The target was an anti-sigma factor antagonist from Chloroflexota.

Target sequence: MKIQVSELEHGIRLIVLNGKLDSGGVYAVEMDFLHHCAGERRNILVDMSNVSYVSSIGVPMLVNAARIVTGKGAKMALLNPQKNVMDVLEMVGVTGIIPVYFDLTAARRAF

Starting minibinder sequence: MKKKSKALIIFYEAVVEYLRFNRDRVKEYREENGEEDDEDDEELEKLLNMSDDEIRRMIKKIMDNSDDPEEFWDGYLKYLDLLYDYLERR

The two are predicted to dock like this:
């Protein structure tokens, strides 16, 4: 699991996750991921287009990050989860907590 | 296990594991830095002293008492907040 962070227009932080969010992937990336969510109040967009798998432990990591971001008065959204990942997120009710978009323009307008 | 949402039952083990993982992370940090129990933070100290089985039972109770997935996540995240607030301050 790899993480890349960049800044988009209008103060949106783009976090790109690449690989598998299994037990090993979560352990490798979680602290960096949460660090980028926790700092200053900042809108967070998580690009999941290159996340091929989310294990059950990856779900609470995403929910934890969303709670941190909204606790600071900002917003967090997911972008382009693959179908298998989207199925997992819907199954556990996370899509009711974290908005999901499949179009970058739509995601930007939601912030 | 009674159920409000079958999806959460399927993910029960991993939700338990994630909380245990972060509890152990806090315990490791305190041991490495020679920190002692903080009597003023009763809820954190209670969580840090829970056994693996106590954590499982606590999460099951939250799940059984929740009407929907959002209510479960709210109850669960309360405990993650204790752990993460501690780590963030360090």

All structures and outcomes described here were computed predictions, and none was tested by experiment.

## Step 1: Positions 70, 73 and 84

The binder's fourth helix received leucine in place of Glu70, methionine in place of Trp73 and leucine in place of Tyr84. Glu70 had touched target Ile97, and Tyr84 target Leu34 and Ile68. Trp73 had covered target Val59, Pro60, Val63 and Ile97 and hydrogen-bonded to the Val92 backbone.

The combination was predicted to be advantageous and became the baseline, the design on which further replacements were made. Leu70 kept its predecessor's contact, Met73 met target Val63 and Arg67, and Leu84 only grazed the surface. The binder shifted, bringing its Phe11 onto target Pro60 and Val63. Removing bulky rings may have let it settle differently.

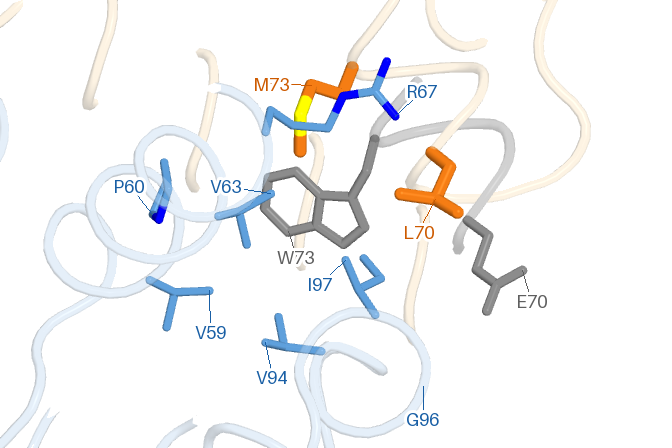
Methionine in place of Trp73 and leucine in place of Glu70 near target Val63, Arg67 and Ile97, with old side chains gray, new ones orange and target residues blue. Dashes in these pictures mark polar contacts in a single prediction; only those that persist from model to model count as bonds in the text.

## Step 2: Positions 7, 28 and 87

This step put isoleucine in place of Ala7, isoleucine in place of Glu28 and methionine in place of Leu87. On the binder's first helix, Ala7 had touched target Val92 and Glu28 had brushed target Tyr27. On the fourth, Leu87 had rested against target Met31.

The predicted effect was strongly negative. No reliable bound arrangement emerged, so contacts could not explain the loss.

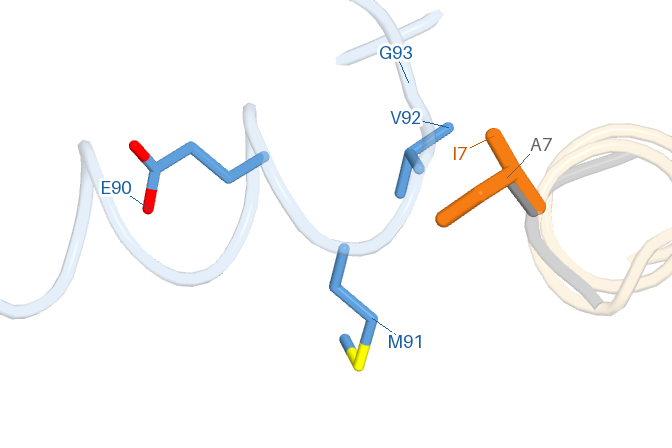
Isoleucine in place of Ala7, overlaid on the earlier pose beside target Met91 and Val92.

## Step 3: Positions 21, 25 and 87

The binder took tyrosine in place of Phe21, glutamate in place of Arg25 and glutamate in place of Leu87. On the first helix, Phe21 had contacted target Val26, Tyr27 and Ile57, while Arg25 had engaged target Tyr27 and formed a salt bridge with Glu30. Leu87 had touched target Met31.

These replacements were predicted to destabilize the complex severely, and the binder could not be placed with confidence. Repulsion between the new Glu25 and target Glu30 was one plausible contributor.

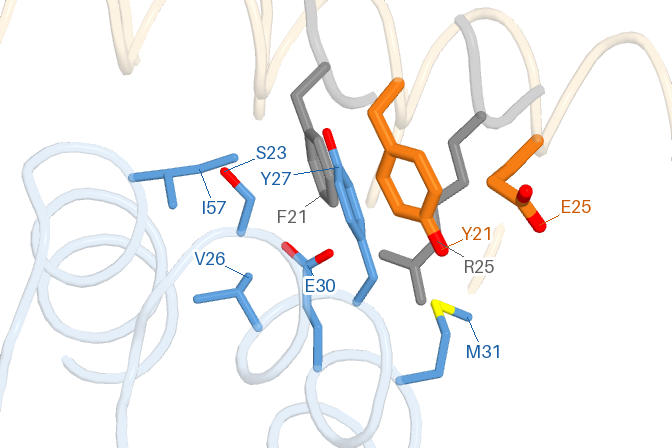
Tyrosine in place of Phe21 and glutamate in place of Arg25, with target Tyr27, Glu30 and Ile57.

## Step 4: Position 17

The only replacement was glutamine in place of Glu17, a first-helix residue that had hydrogen-bonded to target Ser56.

The variant was expected to be a stronger binder and became the baseline. Gln17 made the same bond, so the contacts did not explain the gain. A neutral amide may have been easier than a charged carboxylate to withdraw partly from water.

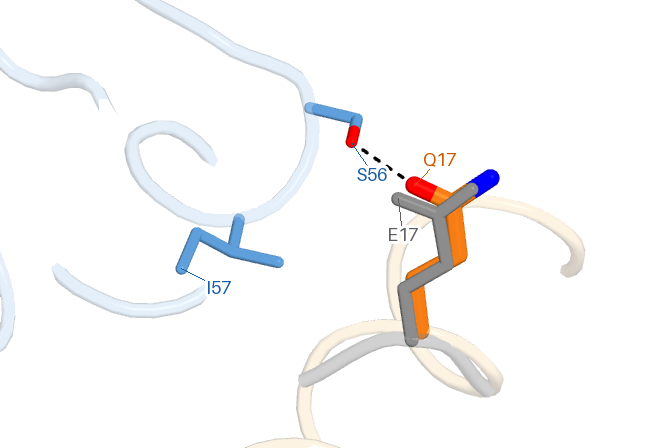
Glutamine in place of Glu17, beside target Ser56 and Ile57.

## Step 5: Positions 11 and 88

Tyrosine in place of Phe11 was paired with arginine in place of Glu88. From the binder's first helix, Phe11 had lain against a nonpolar patch of target Val59, Pro60, Val63 and Val92. Glu88, on the fourth, had scarcely reached target Met31.

The pair was predicted to be very damaging. Without a dependable model of the complex, neither replacement could be singled out.

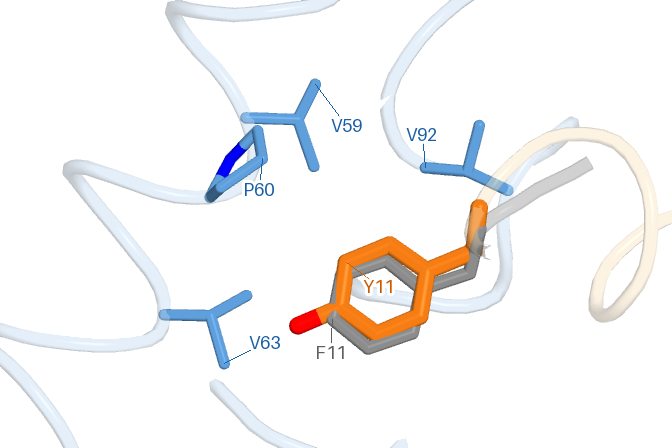
Tyrosine in place of Phe11, with target Val59, Pro60, Val63 and Val92.

## Step 6: Position 11

Tyrosine in place of Phe11 was then tried alone, adding a hydroxyl to the binder ring that had covered that nonpolar patch.

The predicted effect was negative, and phenylalanine stayed. Tyr11 touched target Val59 and Val63 but lost Pro60 and Val92. A hydroxyl generally needs water or a hydrogen-bond partner, and these surroundings may have offered too little of either.

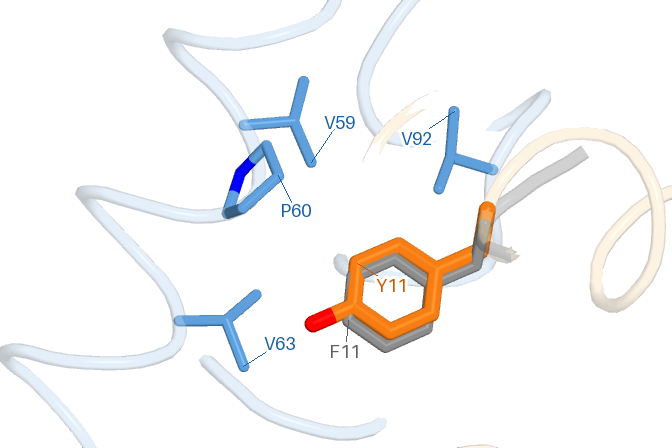
Tyrosine in place of Phe11, among target Val59, Pro60, Val63 and Val92.

## Step 7: Positions 77 and 88

The fourth helix received asparagine in place of Leu77 and arginine in place of Glu88. Leu77 had leaned on target Arg67, and Glu88 had grazed target Met31.

Together they were predicted to stabilize the complex, and both entered the baseline. Asn77 stayed against target Arg67 and added a hydrogen bond to it, while Arg88 remained marginal. An amide oxygen is a natural acceptor for arginine, making that bond a likely contributor, although neither replacement was tested alone.

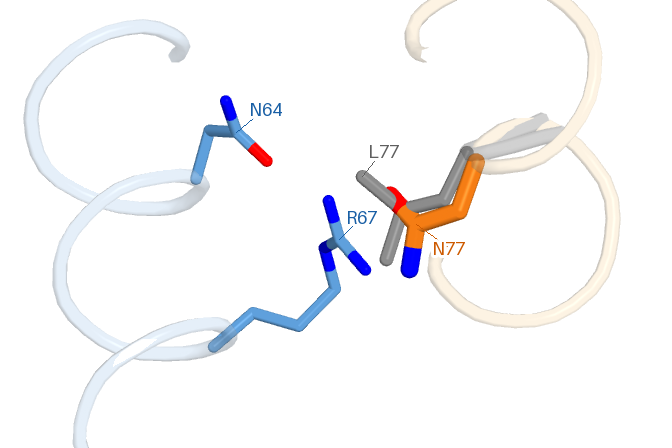
Asparagine in place of Leu77, near target Asn64 and Arg67.

## Step 8: Position 25

The binder took lysine in place of Arg25. The arginine had lain against target Tyr27, hydrogen-bonded to its backbone and paired with target Glu30.

This design was expected to be a weaker binder and was set aside. Lys25 preserved the salt bridge and the packing but lost the backbone bond, and new contacts elsewhere did not compensate. Arginine's broad guanidinium group probably served two partners more readily than lysine's single amine.

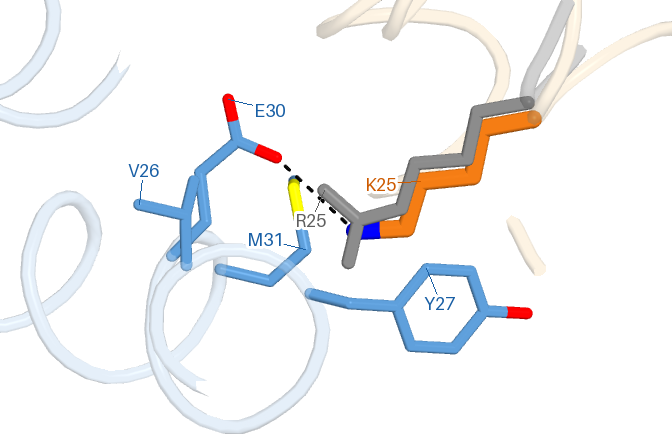
Lysine in place of Arg25, beside target Tyr27 and Glu30.

## Step 9: Position 14

Next came methionine in place of Ala14, whose methyl group had projected from the first helix toward target Ser56 and Pro60.

The predicted effect was positive, and Met14 joined the baseline. It kept both contacts and also reached target Val59 and Val92. The long, flexible side chain apparently filled nonpolar space that alanine had left empty.

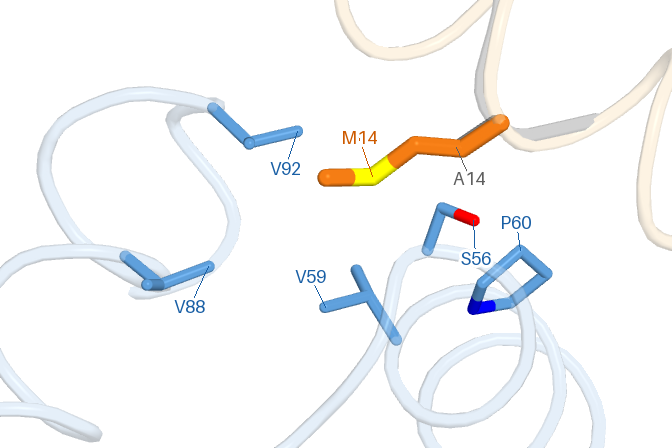
Methionine in place of Ala14, with target Ser56, Val59, Pro60 and Val92.

## Step 10: Positions 18, 81 and 84

The binder received tryptophan in place of Tyr18, glutamate in place of Asp81 and glutamate in place of Leu84. Tyr18, on the first helix, had hydrogen-bonded to target Glu30 and contacted Ile57, Pro60 and Met61. Asp81 had formed a salt bridge with target Arg67, while Leu84 had made only glancing contacts.

The set was predicted to be highly damaging. Trp18 retained tyrosine's contacts, and both it and Glu84 reached target Asn64, but Glu81 had no lasting partner. The lost salt bridge may have mattered, as may the added negative charge near target Glu30.

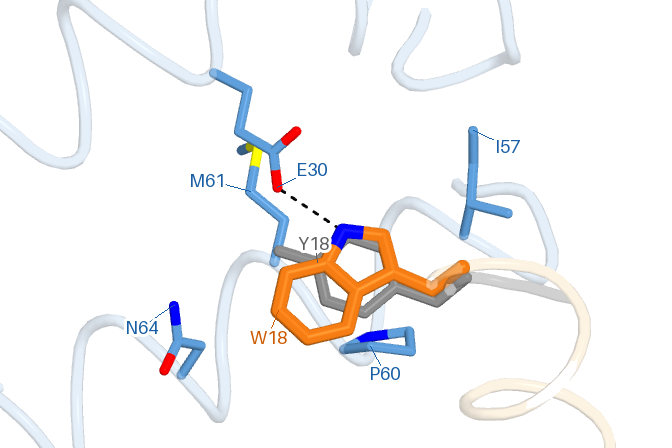
Tryptophan in place of Tyr18, with target Glu30, Ile57, Met61 and Asn64.

## Step 11: Positions 7, 14 and 18

The first helix took tyrosine in place of Ala7, glutamine in place of Met14 and glycine in place of Tyr18. Between them, the old residues had spanned the target from Val92 across Pro60 to Glu30.

A much weaker binder was expected, and it sat in a different pose. Tyr7 met target Asp87 and Met91, Gln14 hydrogen-bonded to target Tyr53 and the Ser56 backbone, and Gly18 made hardly any contact. Losing so much nonpolar surface probably undermined the earlier fit.

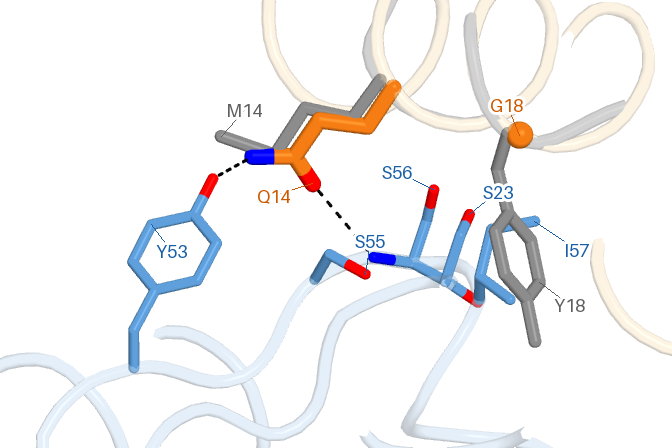
Glutamine in place of Met14 and glycine in place of Tyr18 near target Tyr53, Ser56 and Ile57, with the old binder overlaid on the new pose.

## Step 12: Positions 7, 21 and 87

This step combined isoleucine in place of Ala7, aspartate in place of Phe21 and valine in place of Leu87. Binder Phe21 had nestled among target Ser23, Val26, Tyr27 and Ile57, while Ala7 had touched target Val92 and Leu87 target Met31.

The predicted effect was sharply negative, leaving no trustworthy pose. Exchanging an aromatic ring for a small charge in a largely nonpolar site was a reasonable suspect, but was not isolated.

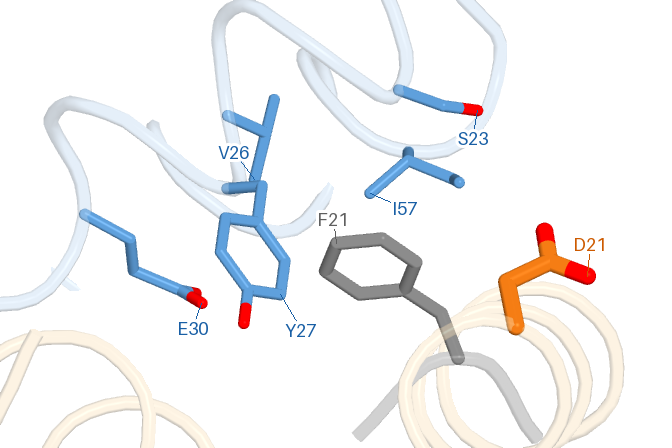
Aspartate in place of Phe21, overlaid on the earlier pose near target Val26, Tyr27 and Ile57.

## Step 13: Positions 18 and 25

Phenylalanine in place of Tyr18 accompanied tyrosine in place of Arg25. Both old binder residues had engaged target Glu30, by a hydrogen bond and a salt bridge respectively.

The pair was predicted to destabilize the complex. Phe18 kept its packing and Tyr25 lay against target Tyr27, but both polar links to Glu30 vanished, as did the bond to the Tyr27 backbone. A new bond from binder Asn22 to target Glu30 seemed an insufficient substitute.

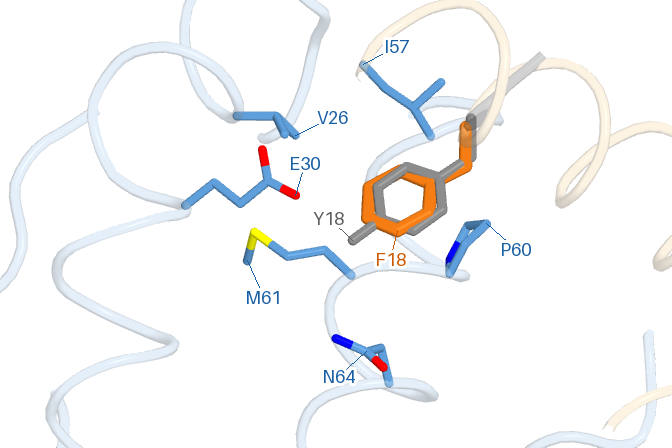
Phenylalanine in place of Tyr18, with target Glu30, Ile57, Pro60 and Met61.

## Step 14: Positions 18 and 84

Here phenylalanine in place of Tyr18 came with tyrosine in place of Leu84. Binder Tyr18 had offered its hydroxyl to target Glu30, and Leu84 had skimmed target Glu30, Met31, Leu34 and Asn64.

This combination was predicted to be damaging. Phe18 again lacked the hydrogen bond, although Tyr84 bonded to target Glu30 and Asn64. Both Phe18 variants also lost the contact between binder Phe11 and target Val92. They suggested, without proving, that the Tyr18 hydroxyl helped position the helix.

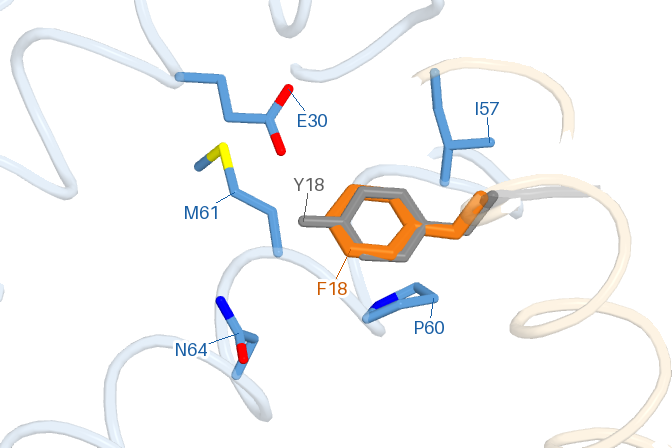
Phenylalanine in place of Tyr18, near target Glu30, Met61 and Asn64.

## Step 15: Positions 21 and 77

The binder received methionine in place of Phe21 and serine in place of Asn77. Phe21 had contacted target Ser23, Val26, Tyr27 and Ile57, and Asn77 had hydrogen-bonded to target Arg67.

The variant was expected to be a far weaker binder. Met21 reached only target Ile57, and Ser77 touched target Arg67 without bonding to it. Methionine probably lacked the ring's breadth and serine the amide's reach, though their shares of the loss were unknown.

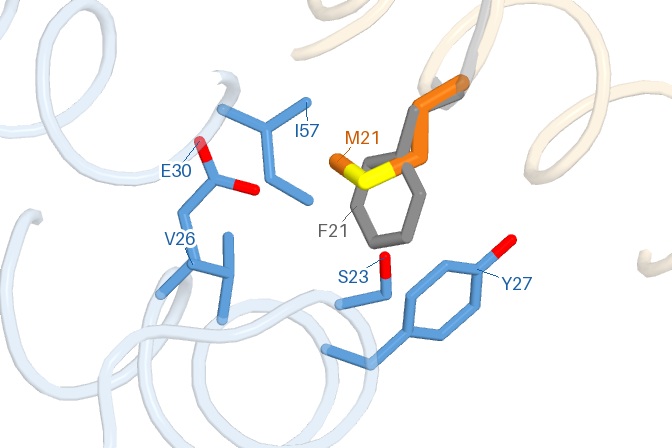
Methionine in place of Phe21, with target Ser23, Val26, Tyr27 and Ile57.

## Step 16: Positions 7 and 28

The first helix took isoleucine in place of Ala7, which had touched target Val92, and leucine in place of Glu28, which had brushed target Tyr27.

These were predicted to destabilize the complex greatly. Ile7 still met target Val92, and Leu28 had no consistent contact. Binder Phe11 lost target Pro60, and binder Met73 lost target Val63. The branched isoleucine may have nudged the helix aside, but it was never tried alone.

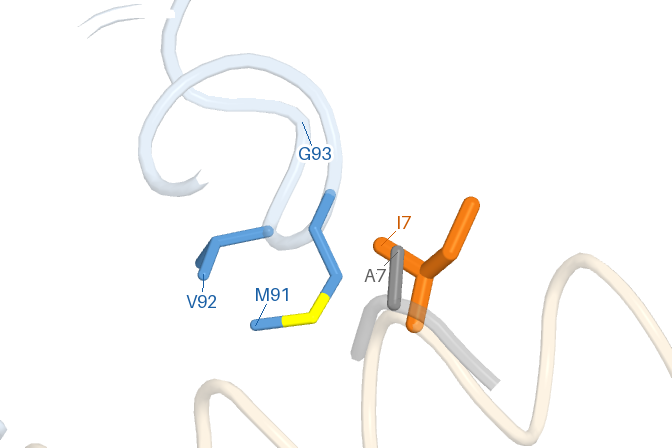
Isoleucine in place of Ala7, beside target Met91, Val92 and Gly93.

## Step 17: Position 11

Tyrosine in place of Phe11 returned, now in a baseline carrying Met14, Asn77 and Arg88. Phe11 had still contacted target Val59, Pro60, Val63 and Val92.

The replacement was predicted to be tolerated, with no clear gain, so the baseline stood. Tyr11 lost target Val92 but, unlike in step 6, kept Pro60. The hydroxyl's cost thus appeared to depend on the surrounding binder residues.

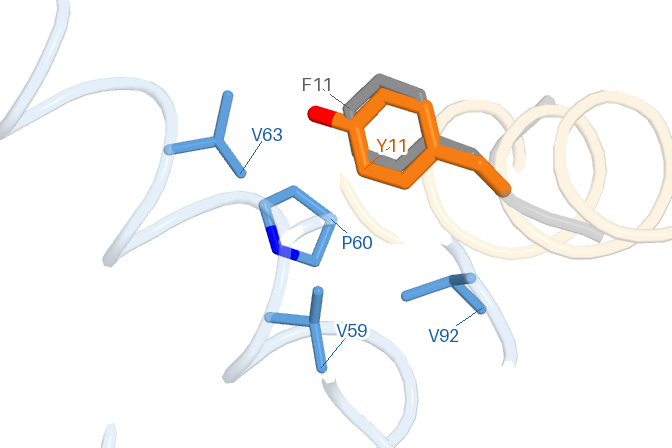
Tyrosine in place of Phe11, near target Val59, Pro60, Val63 and Val92.

## Step 18: Position 53

The binder's third helix received glutamate in place of Asp53, which had made no persistent contact with the target.

The predicted effect was neutral, and aspartate was retained. Glu53 likewise found no target partner, so preserving the charge away from the interface presumably changed little.

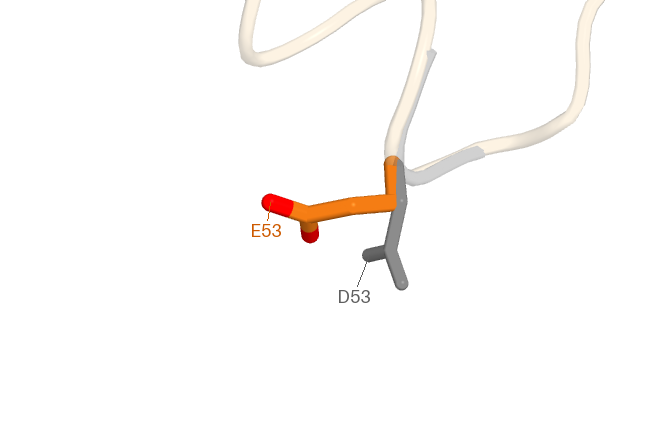
Glutamate in place of Asp53, with no target residue close enough to show.

## Step 19: Positions 14 and 77

Alanine in place of Met14 was combined with methionine in place of Asn77. Binder Met14 had touched target Ser56, Val59, Pro60 and Val92, and Asn77 had hydrogen-bonded to target Arg67.

The pair was predicted to be severely damaging. Ala14 gave up target Val59 and Val92, while Met77 lay against target Asn64 and Arg67 without a hydrogen bond. The loss probably reflected the removal of interactions gained in steps 7 and 9.

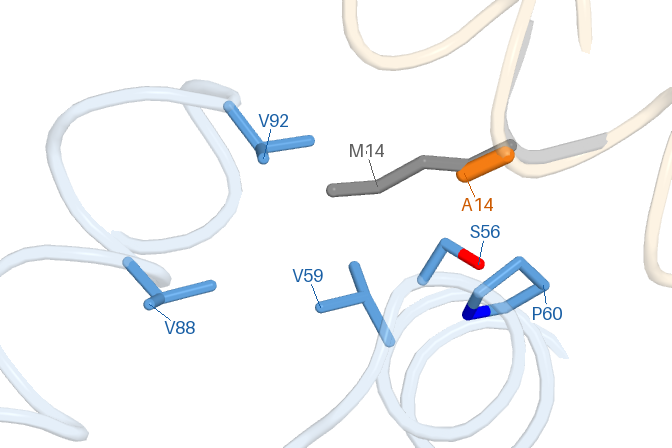
Alanine in place of Met14, with target Ser56, Val59, Pro60 and Val92.

## The resulting design

The best design was the baseline from step 9, which was expected to be a far stronger binder than the start and had a confidently modelled interface. It carried Met14, Gln17, Leu70, Met73, Asn77, Leu84 and Arg88.

Final sequence: MKKKSKALIIFYEMVVQYLRFNRDRVKEYREENGEEDDEDDEELEKLLNMSDDEIRRMIKKIMDNSDDPLEFMDGYNKYLDLLLDYLRRR

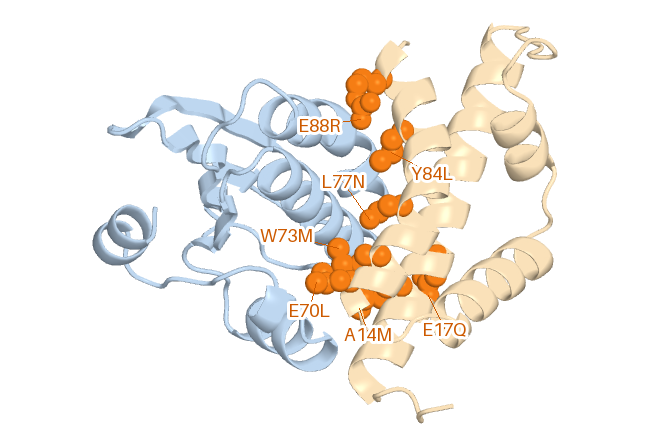
The whole final complex, with the target pale blue, the binder pale orange and side chains differing from the start as orange spheres.

The predictions favored an interface carried mainly by the binder's first helix. Its nonpolar Phe11 and Met14 covered the target's patch around Val59, Pro60 and Val92, and its aromatic Tyr18 and Phe21 lay against target Ile57. Polar groups were favored where they had partners: neutral Gln17 for target Ser56, and the Tyr18 hydroxyl and Arg25 for target Glu30. On the fourth helix, the preferred design set Met73 against target Val63 and held target Arg67 with an acceptor, Asn77, and a negative charge, Asp81.

The predictions disfavored lysine at binder position 25, and tyrosine at 11 was neutral at best. With less certainty, because these replacements came in groups, they also argued against enlarging the binder's Ala7, removing its rings at 18 or 21, placing acidic side chains near target Glu30, or giving up the polar bonds to target Arg67.